The starting design is a 68-residue minibinder modelled against DNA polymerase III subunit epsilon from Actinomycetes.

Target: MADRVLAVGVVVLGAGGEFEGEFGSLVNPGVDPGPVEVHGITVERLRGAPLFSEVAGEVARLLRGRVMVAHNAEFDYEFLAAEFARAGIELPVERWLCTLSLNRRIRPPVGDLQLGTLAAHYGAEHRRAHDALEDARALAGVLRGSLAAADRDEVALPLVSCRARRARRPPSIPKTPCPYRSPGRMDEGGPLVQGMKVAITGETVMPREKLVERAVAVGLNVMGSVSRNTSVLVTNDRGLETAKARRAAEEGVPVVDEGTFLRLLDDVRPGVPAESVRA

Starting design: MPGIGEDVVILRVDVSEKYFEKIKKILSKYPPTNDLEKIYEIVLKSEYGDFIEELDVLLYLLWKERNQ

Modelled complex:
Amino acid sequence: MADRVLAVGVVVLGAGGEFEGEFGSLVNPGVDPGPVEVHGITVERLRGAPLFSEVAGEVARLLRGRVMVAHNAEFDYEFLAAEFARAGIELPVERWLCTLSLNRRIRPPVGDLQLGTLAAHYGAEHRRAHDALEDARALAGVLRGSLAAADRDEVALPLVSCRARRARRPPSIPKTPCPYRSPGRMDEGGPLVQGMKVAITGETVMPREKLVERAVAVGLNVMGSVSRNTSVLVTNDRGLETAKARRAAEEGVPVVDEGTFLRLLDDVRPGVPAESVRA
Amino acid sequence: MPGIGEDVVILRVDVSEKYFEKIKKILSKYPPTNDLEKIYEIVLKSEYGDFIEELDVLLYLLWKERNQ
Repeated sequence: MADRVLAVGVVVLGAGGEFEGEFGSLVNPGVDPGPVEVHGITVERLRGAPLFSEVAGEVARLLRGRVMVAHNAEFDYEFLAAEFARAGIELPVERWLCTLSLNRRIRPPVGDLQLGTLAAHYGAEHRRAHDALEDARALAGVLRGSLAAADRDEVALPLVSCRARRARRPPSIPKTPCPYRSPGRMDEGGPLVQGMKVAITGETVMPREKLVERAVAVGLNVMGSVSRNTSVLVTNDRGLETAKARRAAEEGVPVVDEGTFLRLLDDVRPGVPAESVRA
Repeated sequence: MPGIGEDVVILRVDVSEKYFEKIKKILSKYPPTNDLEKIYEIVLKSEYGDFIEELDVLLYLLWKERNQ
């Protein structure tokens, strides 16, 4: 995940609805979080906060054996799953209930289904927007009201199993086939050869779409990901920890900067045409 | 929790918006679409295409909201 968790808020309710605990923490993402003012968070407070790996055990302990409830729960689950994977700790969530999905079924007479709107509708206190623990507290009240409304109206609860969700697969990314066979890895210093698989990561001086257009125009195969078959990775940033950079290091893929790549583009050598066996 | 019959954890996370608004801005340059493959193609050709695998979940979530 490119975007990172900056705060976690948790409220635990027992089977009878009794308050059983809460947990709140800012999270230092260990990387530049970008603009943080939308969350009411300062960079200084983030730097003073624990890393996700330092709170992951406590969050996992609270989650284990319980149903996760969140407003737009798939969003929260996916970002948590990524952080747990980085920490090397299993995320012990088997099922979740999305209060947004639940309220889509209930159809309360409100203008939108945002947390603040639903909190007002159900009489739940919402003291401070953009505070993860305060949002979790407000959501507990929304959950109580939502469940009462669902019971009255005989609305089935949208419980989701996390195992069934993992079977989802994103669609293939369409692209124009490269007309040349891949000749394999680029040798140190080049040259580039038509059919070489090129991945690009990090900021570029030239607009990315222009860089890609130039590479394709001379017969290179620009890829959206890095594999053992990638011929070269182009990046200006040595310290950038992208998935492409990590995979390139794992696979031993040669790396050049944008300036070097542009020079190599001026002398791309002829490739071998791919077979014309397209059905 | 009454109605669910089990213990629950109410969870909220705040997520950085380093890429979220930038992706929305890029997509706004094109006609709205309900085609997830078109969204992937647009982003792949952008300066954020090197994060396409890391943005996969975000793009899916954006597309899903448009198709609800």

Binder residues 8 to 15 form a strand that makes backbone hydrogen bonds on both sides, to target L6–L13 and to target V67–V69. Binder I10 sits among hydrophobic target side chains, and binder R12 forms a salt bridge with target D135. Just past the strand, the start of binder helix 1 hydrogen-bonds to target D3. The binder's N-terminal loop lies against target L143 and L147, and its helix 3 runs past target E74, F75 and E78. All the structures and outcomes here come from computation, and none has been checked at the bench.

## Trial 1: M1Q

Modelling suggests that with M1Q the binder retains its affinity for the target. Binder M1 rests against target L13, L143, R144 and L147, with backbone hydrogen bonds to G14 and A15. The more polar glutamine only grazes target G16, but binder I4 and G5 pick up contacts nearby, which may compensate. The starting design remains the running best.

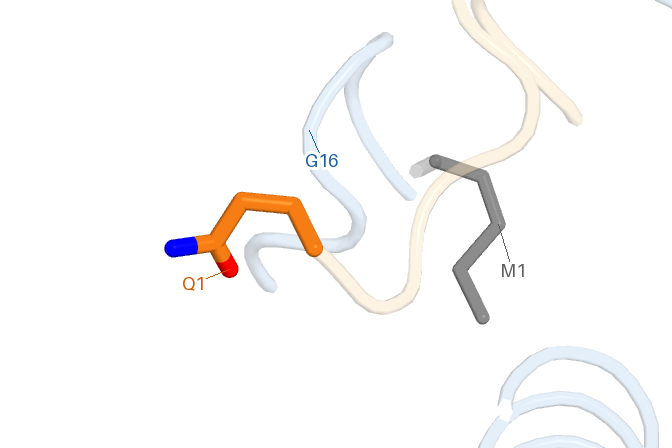
M1Q near target G16, with the old binder laid onto the new pose, the old side chain gray, the new one orange and target residues blue. Dashes in these pictures mark polar contacts in a single prediction; the text follows the consensus of the predictions, so the two can differ.

## Trial 2: K22I

The predicted binding verdict on K22I is an improvement. Neither side chain at this helix 1 position has a lasting contact with the target. Elsewhere, binder F20 gains target F79, while binder E54 leaves target A2. Isoleucine may help seat the helix, though the contacts offer no direct explanation. K22I is carried forward.

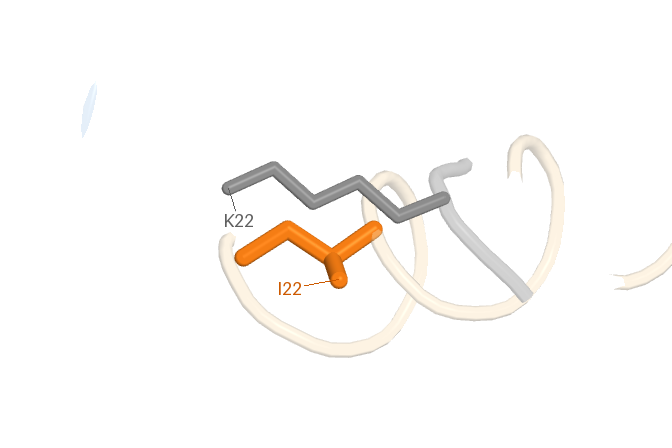
K22I, with no target residue close enough to be drawn.

## Trial 3: L11I

In the L11I variant, predicted recognition of the target matches the running best. Isoleucine keeps this strand position's contacts with target M68 and L80 and its backbone bond to V69, and adds target V8 and V10. Either aliphatic shape seems to suit this hydrophobic spot, and leucine stays.

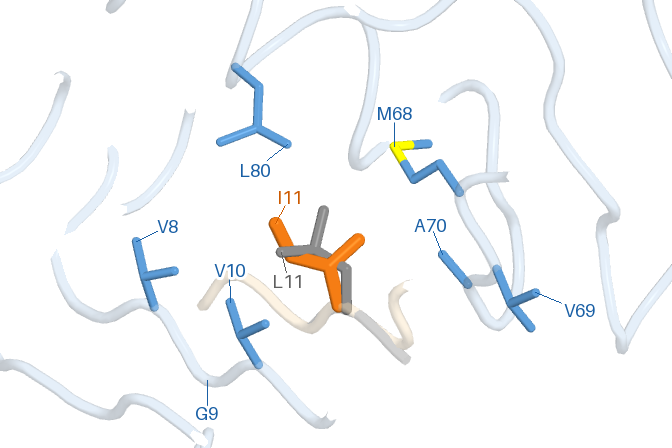
L11I among target V8, V10, M68, V69 and L80.

## Trial 4: E17G

E17G looks helpful for binding in the model. In the loop between strand and helix 1, glycine gives up the glutamate's contact with target V38 but keeps the backbone hydrogen bond to target D3. Binder L58 also gains target M1, D3 and F79. Glycine may make the turn easier, and it removes a negative charge near an aspartate. The running best is now K22I/E17G.

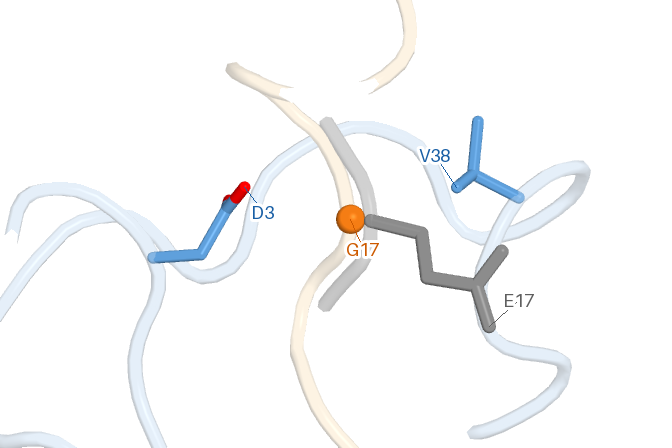
E17G beside target D3 and V38.

## Trial 5: G3F

With G3F, the modelled affinity holds steady. The glycine in the N-terminal loop only skims target L157, whereas phenylalanine lies against target L13, G16, G17, L143 and L147. Meanwhile binder M1 loses target L13 and its backbone bonds to G14 and A15. This looks like one hydrophobic residue partly displacing another, and the edit is not kept.

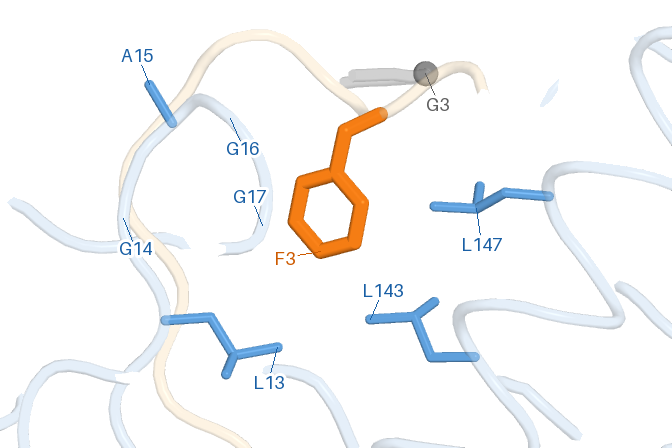
G3F against target L13, G16, G17, L143 and L147.

## Trial 6: L55F

For L55F, the computed verdict is much worse binding. In helix 3, leucine brushes target A2 and phenylalanine brushes target M1, so little changes locally. Farther off, binder E21 loses target V38, binder Y40 loses target P171, and binder D50 loses its hydrogen bond to target T201, despite a few gains elsewhere. The larger ring may disturb how the binder's helices sit. Leucine stays.

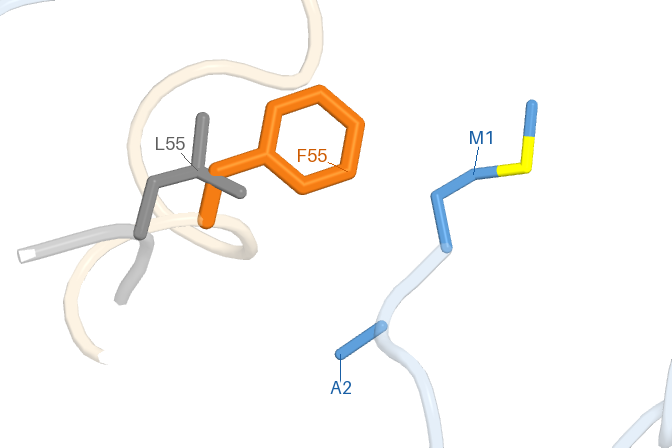
L55F near target M1 and A2.

## Trial 7: I10F

The I10F variant is predicted to recognize the target about as well as the running best. Phenylalanine occupies the same pocket as isoleucine, formed by target V11, L13, V69, A136, L139, A140 and L143, and keeps the backbone bond to V11. The pocket seems to have room for a ring without rewarding it, although neighbouring binder V8 loses its side-chain contact with target L13. The edit is dropped.

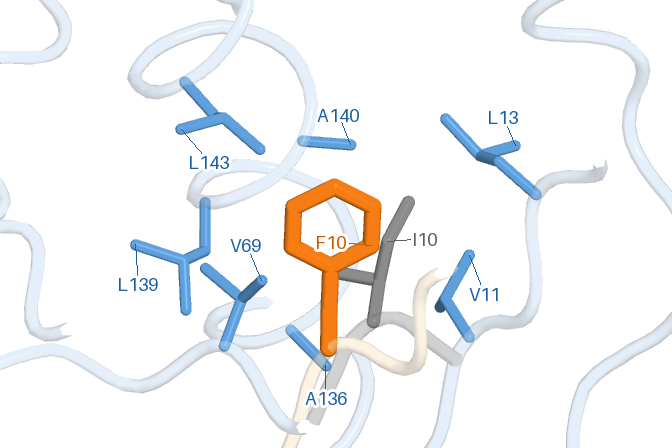
I10F among target V11, L13, V69, A136, L139, A140 and L143.

## Trial 8: E37M

E37M appears to hurt predicted binding. The helix 2 glutamate touches target P171, and methionine reaches target P174 instead. Contacts at the target's N-terminus also change: binder Y19, Y48 and F51 gain target M1, binder V57 and L58 lose it, and binder E54 loses a backbone bond to target A2. The cost may lie in that rearrangement, since methionine beside proline is chemically reasonable. Glutamate stays.

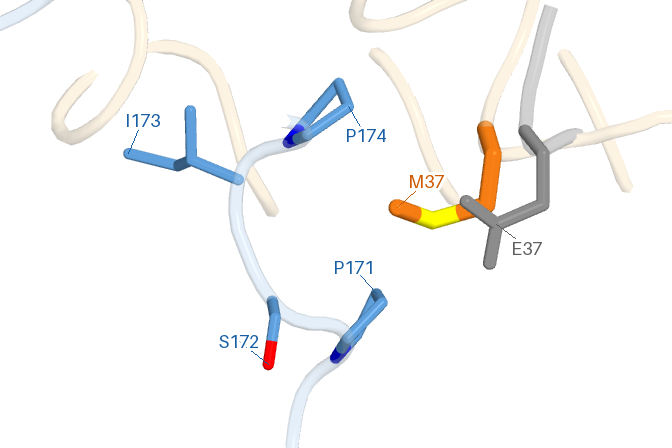
E37M along target P171 to P174.

## Trial 9: V9L

Modelling suggests that V9L leaves affinity about where it is. Leucine preserves the strand's backbone bonds to target V67 and V69 and its contacts with L63 and R66, and extends to target V10 and L62. Binder M1 loses its hold on target L13, G14 and A15 as binder P2 and I4 find other contacts. Valine appears to be large enough here, and it is retained.

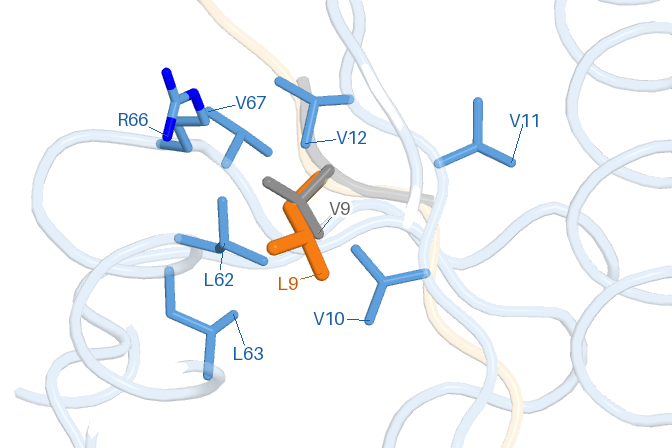
V9L beside target V10, L62, L63, R66 and V67.

## Trial 10: F51D

The model's verdict on F51D is better binding. The phenylalanine, in the loop before helix 3, has no stable target contact, and aspartate only just reaches target A2. The pose shifts, however. Binder D50 trades its hydrogen bond to target T201 and salt bridge with K244 for a salt bridge with K197. Binder L11 gains target D76, and binder Y40 leaves target P171. The benefit probably comes from this repositioning, and the running best becomes K22I/E17G/F51D.

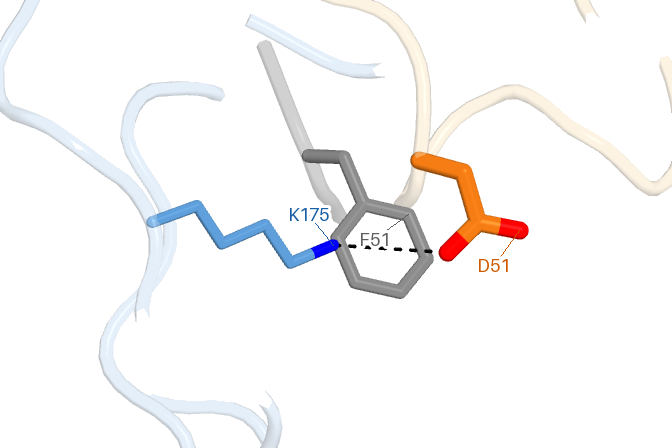
F51D with target K175 nearby.

## Trial 11: L58F

In the L58F variant, predicted recognition is poorer than in the running best. In the shifted pose, this helix 3 leucine sits at the edge of target E74 and R169. Phenylalanine makes fuller contact, with target E74 and P170, but binder D50 loses its salt bridge to target K197 and binder L55 loses target E78. The extra bulk may push the helix and its preceding loop out of place. The edit is not kept.

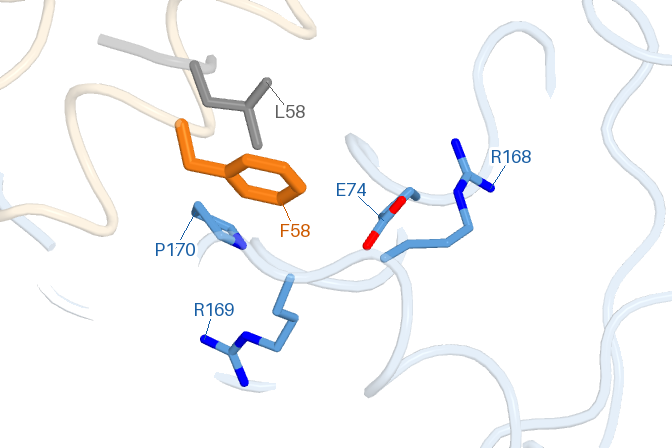
L58F near target E74, R168, R169 and P170.

## Trial 12: E6Y

E6Y seems not to matter for predicted binding. The glutamate in the N-terminal loop touches target V67 and forms a salt bridge with R95. Tyrosine gives up the charge pair but lies against target V67, R95 and L159, while binder M1 again slips from target L13, G14 and A15. The ring's added surface may offset those losses. Glutamate stays.

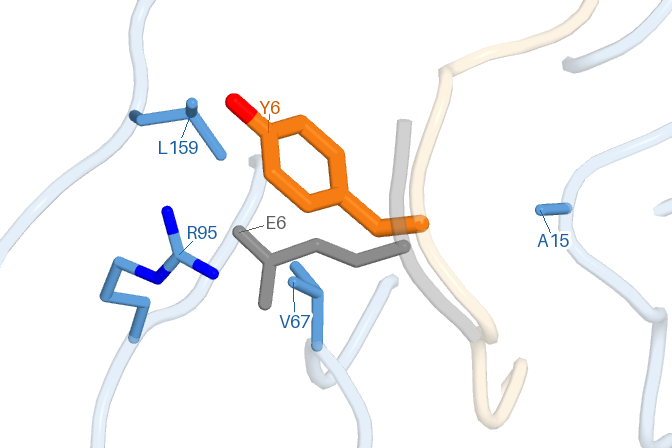
E6Y among target A15, V67, R95 and L159.

## Trial 13: G49A

With G49A, the binder loses affinity in the model. Glycine in the loop after helix 2 is in marginal contact with target S225 and S227, and alanine is just as marginal with S227 and N229. Binder M1 loses contacts too, but the same losses accompany neutral edits, so the contacts do not explain this result. The loop may need a backbone shape that comes more easily to glycine, which is retained.

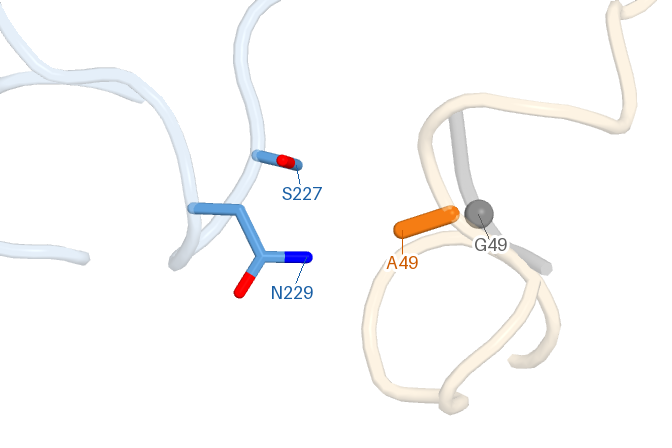
G49A near target S227 and N229.

## Trial 14: K45N

The predicted verdict for K45N is weaker binding. Asparagine in helix 2 keeps the backbone hydrogen bond to target R228, adds a bond to that residue's backbone and touches target S227. However, binder Y19 loses its contacts with target A2 and D3, including its backbone hydrogen bond. The local gain may come at the expense of helix 1's attachment. Lysine stays.

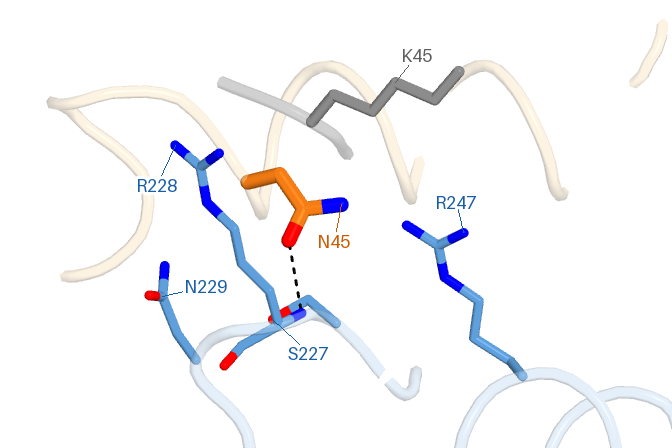
K45N near target S227, R228, N229 and R247.

## Trial 15: E65L

The E65L variant is expected to recognize the target on a par with the running best. Near the end of helix 3, glutamate forms a salt bridge with target R104, while leucine makes only light contact with target N72 and R104. That charge pair apparently contributes little, as is common at the rim of an interface. The running best is unchanged.

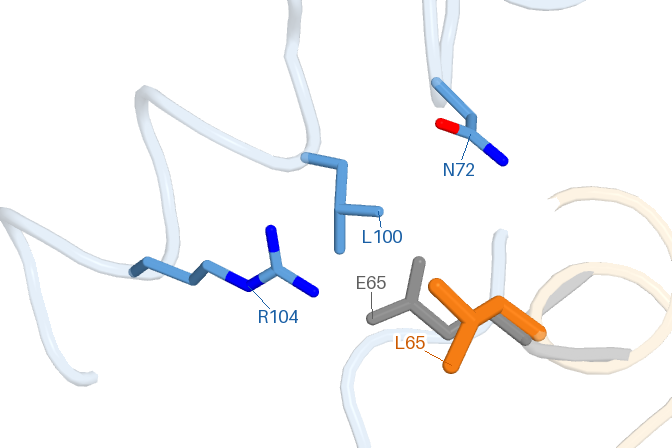
E65L near target N72, L100 and R104.

## Trial 16: L58V

L58V seems to make no difference to modelled binding. Like leucine, valine stays on the fringe of target E74 and R169. Taken with L58F, this suggests that the position tolerates a smaller aliphatic side chain more readily than a bulky ring. Leucine is kept.

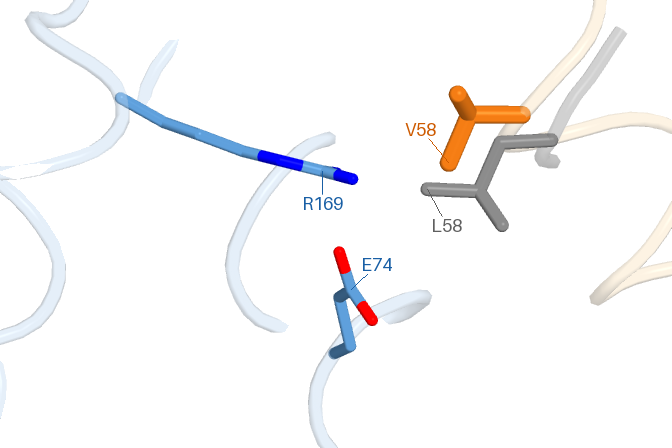
L58V near target E74 and R169.

## Trial 17: V8I

Modelling suggests that affinity is maintained with V8I. At the start of the strand, isoleucine keeps the backbone bond to target L13 and the contact with V69, but loses side-chain contact with L13. Binder M1 loosens once more, while binder I4 gains target V67 and L157. Both β-branched residues seem to support the strand pairing, and valine stays.

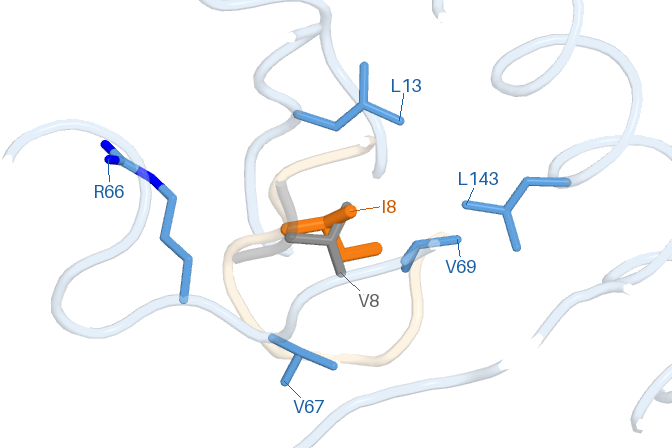
V8I among target L13, R66, V67, V69 and L143.

## The best design and what the target favors

The overall best is E17G/K22I/F51D, which is predicted to bind far better than the starting design.

Final design: MPGIGEDVVILRVDVSGKYFEIIKKILSKYPPTNDLEKIYEIVLKSEYGDDIEELDVLLYLLWKERNQ

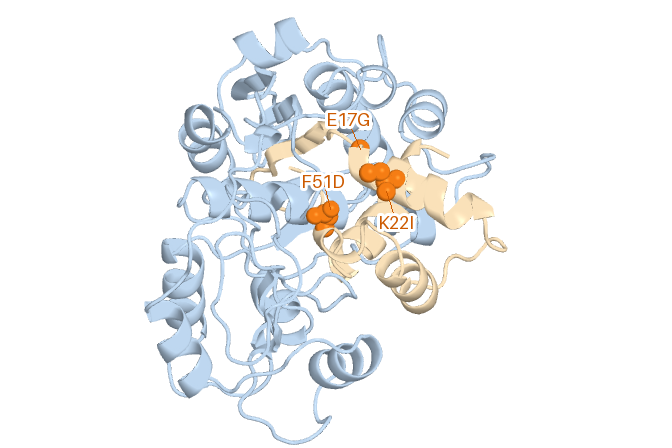
The whole final complex, with the target pale blue, the binder pale orange and the side chains that differ from the start shown as orange spheres.

The predictions favor a binder built around a strand that pairs with the target's backbone on both sides. It needs hydrophobic side chains at binder positions 8 to 11, with I10 filling the pocket by target V69, L139 and L143, though larger or reshaped ones bring no gain. Binder R12 supplies a positive charge for target D135, and the backbone of binder residues 17 to 20 holds target D3. Binder V15, F20 and L59 cover target F75 and F79, with L62 and W63 also on F75, while binder D50 pairs with target K197.

The favored edits make little side-chain contact themselves: glycine at binder position 17, isoleucine at 22 and aspartate at 51 all appear to work through the binder's shape or placement. The N-terminal loop is forgiving, and the salt bridges from binder E6 and E65 each look dispensable. The predictions argue against phenylalanine at binder position 58 and especially at 55, and against alanine at 49, methionine at 37 and asparagine at 45. On this target, an extra local contact is a poor guide to predicted binding unless the rest of the interface stays seated.